# Refining a nanobody against a Terriglobia ferredoxin

A lysine stands out on one strand of the target, a ferredoxin from Terriglobia. The starting nanobody surrounds it with aromatic rings and pairs its charge with an aspartate. All structures and binding effects described here are computed, not measured.

Target sequence: MSAAASRARRPTAKTGASTIHKIELDTPDGRHTIECEDSEFVWNAAARAGLRLPSICHQGRCLTCAAKLLKGEVDQAAAVSYFEADRAAGFTLLCTARPRTDLVIETHQQDAMRKHRQAEGLPAPYA

Starting nanobody: QVQLQESGGGLVQAGGSLRLSCAASGRTRHIYLMGWYRQAPGKERELVATITNYGGAEYADSVRGRFTIARDNAKNTVYLQMNSLNPEDTAVYYCNAVRYSFRTGRDYNYWGQGTQVTVSS

Backbone model:
């Protein structure tokens, strides 16, 4: 049935098709690999895959979701409080990070990011 | 440029134990995986174990339960504890590190020179 063929076709959103990236998460509880669309925040993709990563604000402000980006590239445009010095030092805020490539991420880096912020004279309200 | 220095190989009787060490130095920033591979004469190099920076370990089925990989992040050193050795474990053991370069966008594999492990029956 040609109608079944159109129904079987995967629903694509827009003409710019989403790209699915593989995200390797190195966590204190083990290593995990998840899939994350380039339009999706990494934290949300992890939650959808059943992982419980740290978060509170989901606005890229509180640093609870801080991680180190060990491989790849993210878009942090959605973050309220993310600075070029953070990117240069290899930090990412997972709650507002969209992948541009496959990623390798070392999670649970809030303390390290707060120390980095303090060393740079950037907002680090609790050290 | 990552340098890997292996040690701890040698001759041991079947049933015995050895511990291998691999110290990483140089540009170790963005190393995201380290591990051990081995190559017996006439065979291809095969994975033995890998470990992530937080210590997430994976093992080849042939060594699971007998070998333990661990790391000391302060020293950038990875260890392979090999217990219950048998003659089939005889091989040159190579340390491996995988580093990502943000400048080139590529993974680079670094290898040690290898350390011989010989298990006599």

Numbering runs sequentially along each chain, not by an antibody scheme, and residues belong to the binder unless marked as the target's. The CDR1 and CDR3 loops meet at that lysine, target Lys71, while CDR2 lies against target Asp26 and Arg31.

1. The first trial combines Y32W, I51L and Y100D. Tyr32 rests against target Leu70, Lys71 and Val104, Ile51 grazes target Arg31, and Tyr100 covers target Lys71 and Gly72. Given these mutations, the nanobody will likely bind far worse. No reliable bound arrangement emerges, perhaps because one ring near the lysine grows while another disappears. The starting sequence remains the working design.

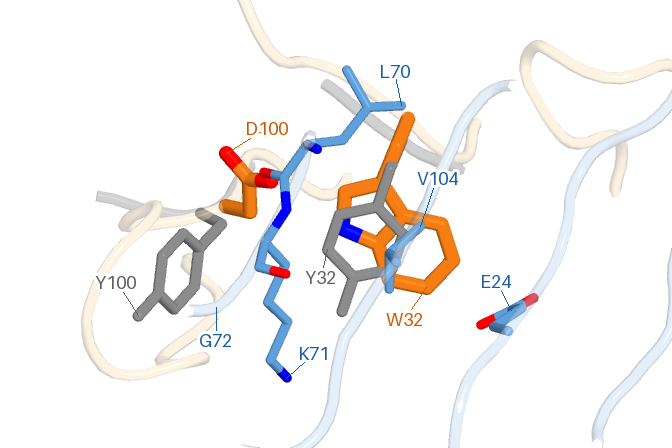
Y32W and Y100D are laid onto the earlier pose near target Leu70, Lys71 and Val104, with old side chains gray, new ones orange and target residues blue. Dashes in these pictures mark polar contacts in a single prediction; a bond that most other predictions lack is treated as absent in the text.

2. Next come Y32K, Y54D, Y100P and F102M. Tyr32, Tyr100 and Phe102 surround target Lys71, while Tyr54 lies along target Asp26 to Pro28 and Glu106 to Gln109. Relative to the working design, this set greatly weakens the predicted association. The model cannot place the binder with confidence. Losing so much aromatic surface probably costs packing, and Asp54 would sit among acidic target residues.

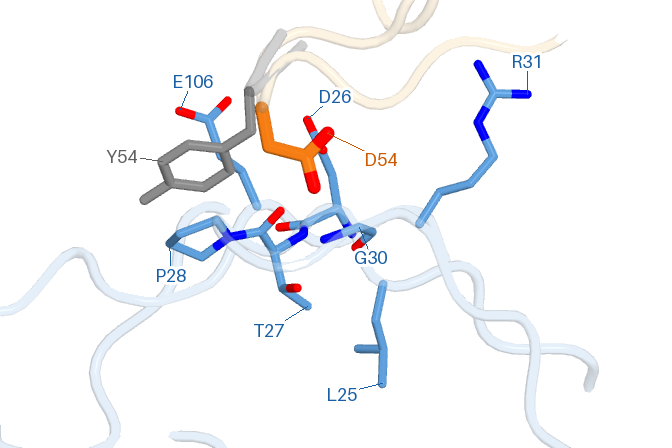
Y54D is overlaid on the earlier pose beside target Asp26, Pro28 and Glu106.

3. This trial makes Y54W, G56N, Y100W and F102Y, exchanging three of those same rings and a glycine whose backbone hydrogen-bonds to target Arg31. With these on the binder, predicted binding goes up, and the variant becomes the working design. Trp54 lies against target Asp26 to Pro28 and His108, while Asn56 hydrogen-bonds to target Asp26 and the backbone of target Thr27. Trp100 still covers target Lys71, and Tyr102 and His30 bond to the target backbone at Gly72 and Leu70, respectively. Adding hydrogen bonds while keeping the rings may outweigh the contacts that Thr50 and Glu58 lose with target Arg31, though no single mutation can take the credit.

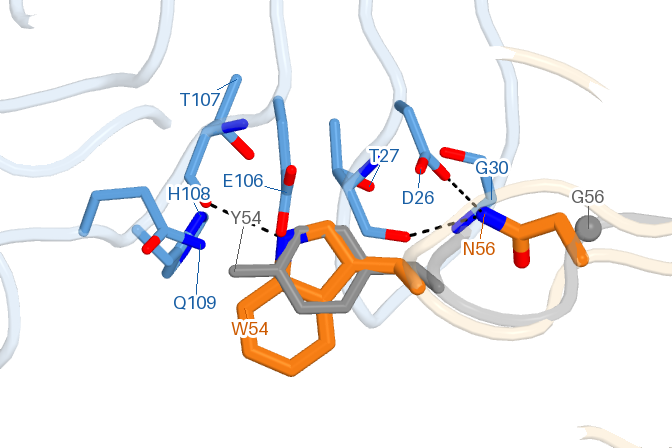
Y54W and G56N appear with target Asp26, Thr27, Gly30 and His108.

4. Y32M alone replaces the ring resting on target Leu70, Lys71 and Val104. Against the target, this form is predicted to perform far worse than the working design. It finds no dependable pose, which suggests that a flexible hydrophobic chain cannot stand in for the flat tyrosine ring.

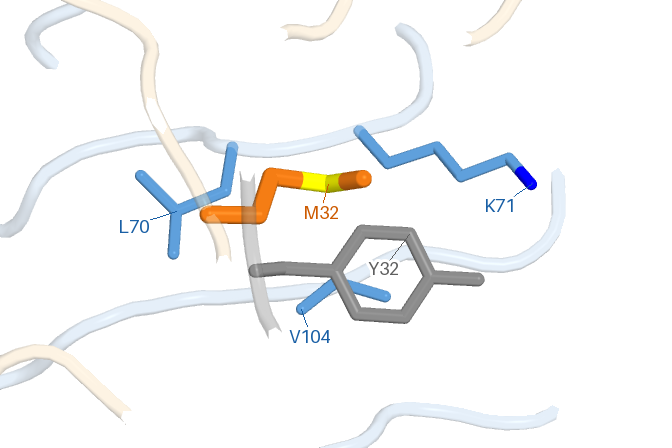
Y32M is shown beside target Leu70, Lys71 and Val104.

5. R29K, N53R, W54N and D107A come together. Arg29 hydrogen-bonds to the backbone of target Ala88, Asn53 bonds to target Asp26 and Glu106, Trp54 covers target Pro28, and Asp107 forms a salt bridge with target Lys71. The change seems to hurt modelled binding badly. No convincing complex forms, plausibly because a large ring and a charge pair vanish at once.

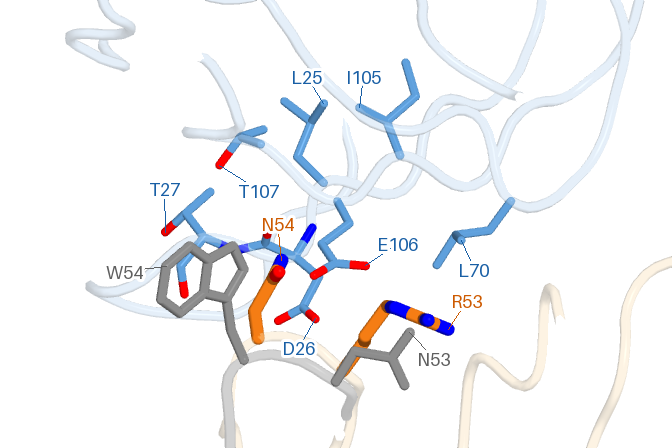
W54N and N53R are placed on the earlier pose near target Asp26, Thr27 and Glu106.

6. D107S changes only the aspartate paired with target Lys71. If the binder carries it, binding will likely be far worse. The pose becomes uncertain. Serine is shorter and uncharged, so the salt bridge appears to be an important anchor.

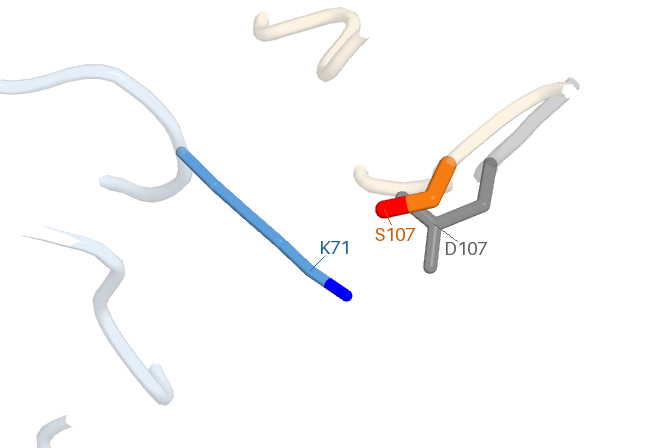
D107S is overlaid on the earlier pose beside target Lys71.

7. R103D reverses the charge of a CDR3 residue that makes no lasting contact with the target. The computed association is essentially unaltered, and the working design keeps Arg103. Asp103 also stays clear of the target, which may explain the indifference, although Tyr102 now settles against target Gly72.

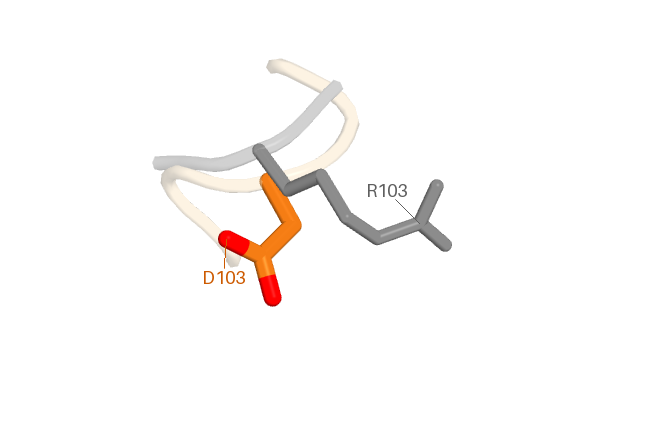
R103D is shown with no target residue close enough to draw.

8. R29L replaces the arginine that bonds to the backbone of target Ala88 and leans on target Ala89. With leucine there, predicted binding drops far below that of the working design. No trustworthy pose remains, probably because leucine's side chain has neither arginine's reach nor its hydrogen-bond donors.

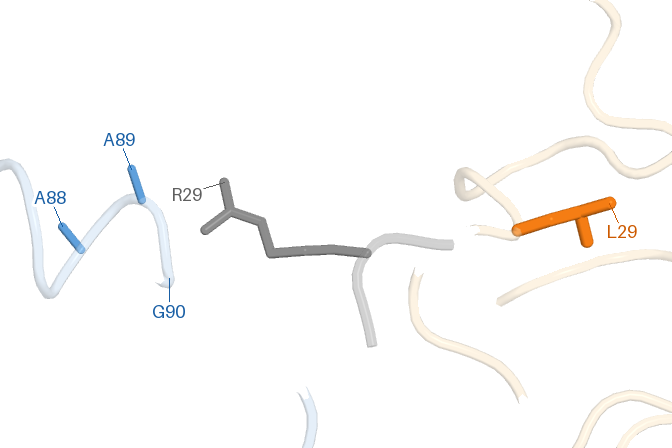
R29L is laid onto the earlier pose near target Ala88, Ala89 and Gly90.

9. This trial combines W54R, E58Q, Y102N and D107E. Trp54 covers target Pro28, Glu58 brushes target Arg31, Tyr102 touches target Gly72 and Glu73, and Asp107 pairs with target Lys71. This form is expected to perform far worse than the working design. Its placement is unresolved. The loss of two rings is a plausible cause, and glutamate may hold its charge at an unsuitable distance.

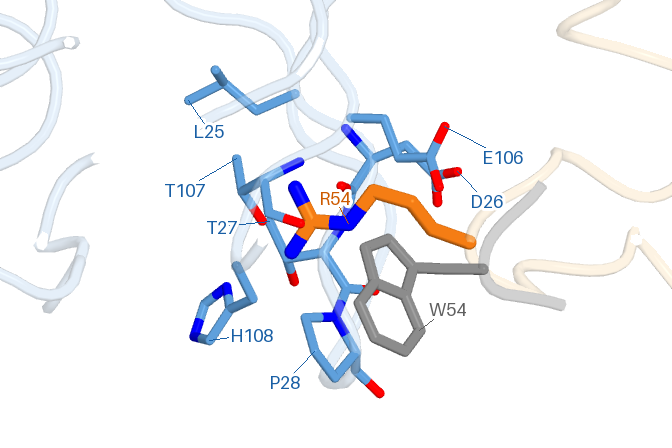
W54R is set on the earlier pose among target Asp26, Pro28 and His108.

10. R103D returns alongside T104S and R106E, all at CDR3 positions without persistent target contacts. The change seems to help predicted binding, and all three mutations enter the working design. The new residues form no steady contacts either, while Tyr102 gains packing against target Gly72 and Trp100 loses it. These shifts do not explain the gain. A more negative loop might suit target Lys71, although R103D alone makes no clear difference.

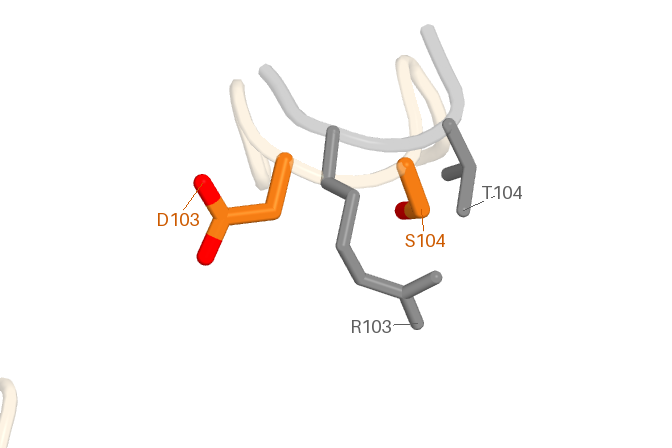
R103D and T104S appear with no target residue near enough to draw.

11. Next are I31L, Y32M, N56R and W100D. Ile31 skims target Leu70, Tyr32 and Trp100 flank target Lys71, and Asn56 hydrogen-bonds to target Asp26, Thr27 and Gly30. Given this set, the nanobody will likely bind far worse than the working design. The model settles on no clear pose. Y32M, already damaging alone, could be enough, and Arg56 would bring positive charge near target Arg31.

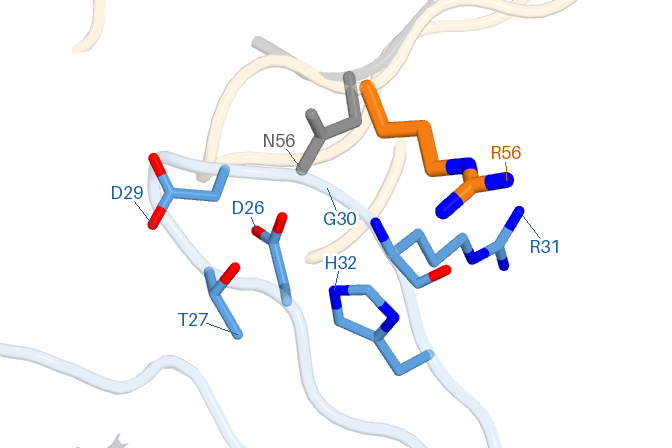
N56R is overlaid on the earlier pose near target Asp26, Gly30 and Arg31.

12. H30N replaces a CDR1 histidine that hydrogen-bonds to the backbone of target Leu69 and Leu70. Relative to the working design, it strengthens the predicted association and is carried forward. Asn30 keeps only the bond to target Leu70, so the contacts offer no obvious explanation. The smaller amide may simply fit that backbone more comfortably.

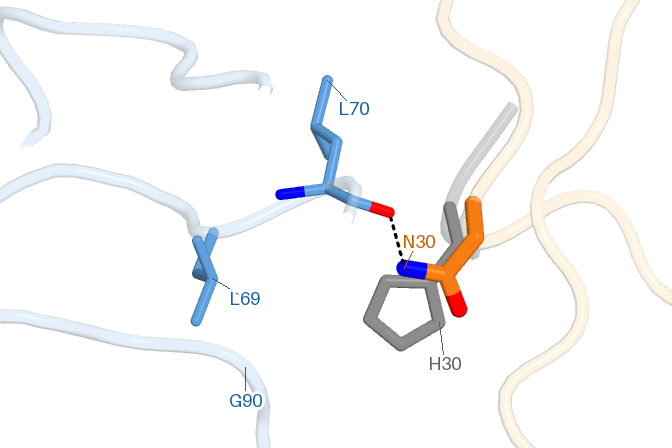
H30N is shown with target Leu69, Leu70 and Gly90.

13. R29D, N53H, W54R and N56R alter the arginine at target Ala88 and three CDR2 residues that hydrogen-bond to target Asp26. With these on the binder, computed binding falls steeply from that of the working design. No credible pose is found. The Asp29 side chain cannot donate a hydrogen bond as arginine does, and the new arginines probably disrupt the close fit of CDR2.

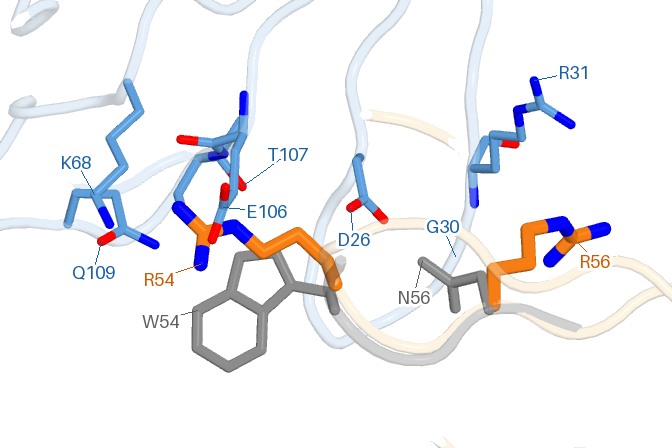
W54R and N56R are placed on the earlier pose near target Asp26, Arg31 and Glu106.

14. This trial makes Y32W, L33I and T52Y. Tyr32 rests on target Leu70, Lys71 and Val104, Leu33 just reaches target Arg31, and Thr52 bonds to target Asp26 while touching target Arg31. This form is predicted to perform far worse than the working design. The complex is poorly defined, possibly because larger rings crowd positions 32 and 52.

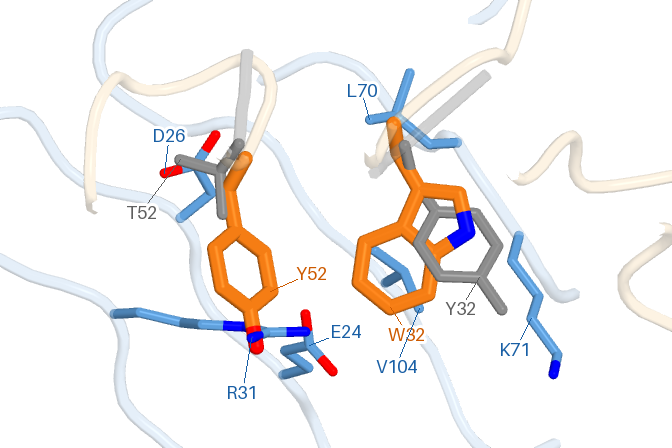
Y32W and T52Y are laid onto the earlier pose near target Asp26, Arg31, Leu70 and Lys71.

15. R29W, T52Y and W54A replace residues that meet target Ala88, Asp26 and Pro28, respectively. The change seems to hurt predicted binding severely, leaving no reliable pose. Alanine strips away the broad surface of Trp54, and rings at 29 and 52 probably cannot reproduce the original polar contacts.

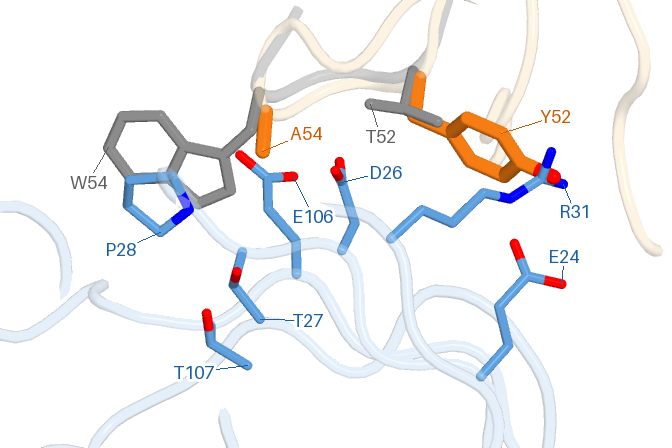
W54A and T52Y are overlaid on the earlier pose beside target Asp26, Pro28 and Arg31.

16. R29Q, T52N, N53Q and D107R change the partners of target Ala88, Asp26, Glu106 and Lys71, respectively. If the binder takes these mutations, it will likely bind far worse than the working design. Its position on the target is uncertain. Arg107 would face a like charge, a probable contributor given the result with D107S.

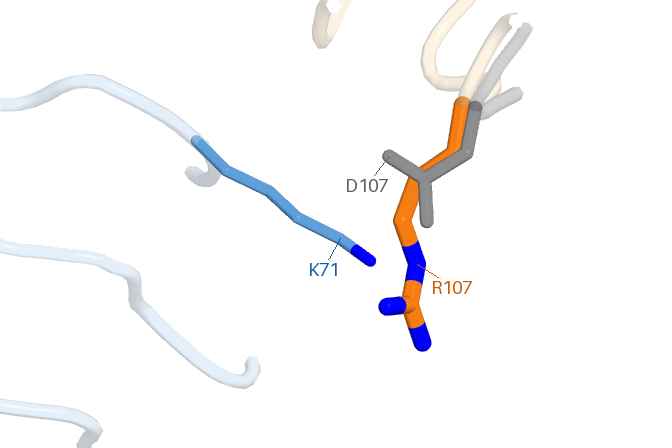
D107R is set on the earlier pose beside target Lys71.

The best design is the one from trial 12, which is predicted to bind far better than the start and has a confidently modelled interface. It carries H30N, Y54W, G56N, Y100W, F102Y, R103D, T104S and R106E.

Final nanobody: QVQLQESGGGLVQAGGSLRLSCAASGRTRNIYLMGWYRQAPGKERELVATITNWGNAEYADSVRGRFTIARDNAKNTVYLQMNSLNPEDTAVYYCNAVRWSYDSGEDYNYWGQGTQVTVSS

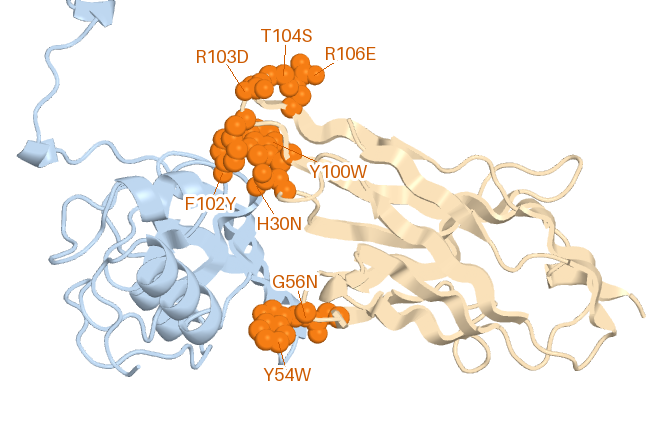
The final complex shows the target in pale blue and the binder in pale orange, with side chains that differ from the start as orange spheres.

The predictions favor a binder that holds target Lys71 with aromatic rings and a negative charge: Tyr32, Trp100 and Asp107, with Tyr102 bonding to the adjacent backbone. Around target Asp26, they favor compact polar side chains at 52, 53 and 56 and a broad ring at 54. In CDR1, a long arginine at 29 and a small amide at 30 suit the target's backbone, and the CDR3 stretch from 103 to 106 may benefit from being acidic.

Single mutations support the choices at 29, 30, 32 and 107, while the rest are inferred from combinations. The predictions argue against removing the salt bridge, replacing Arg29, trading interface rings for small, flexible or charged side chains, and putting bulky residues at 52, 53 or 56.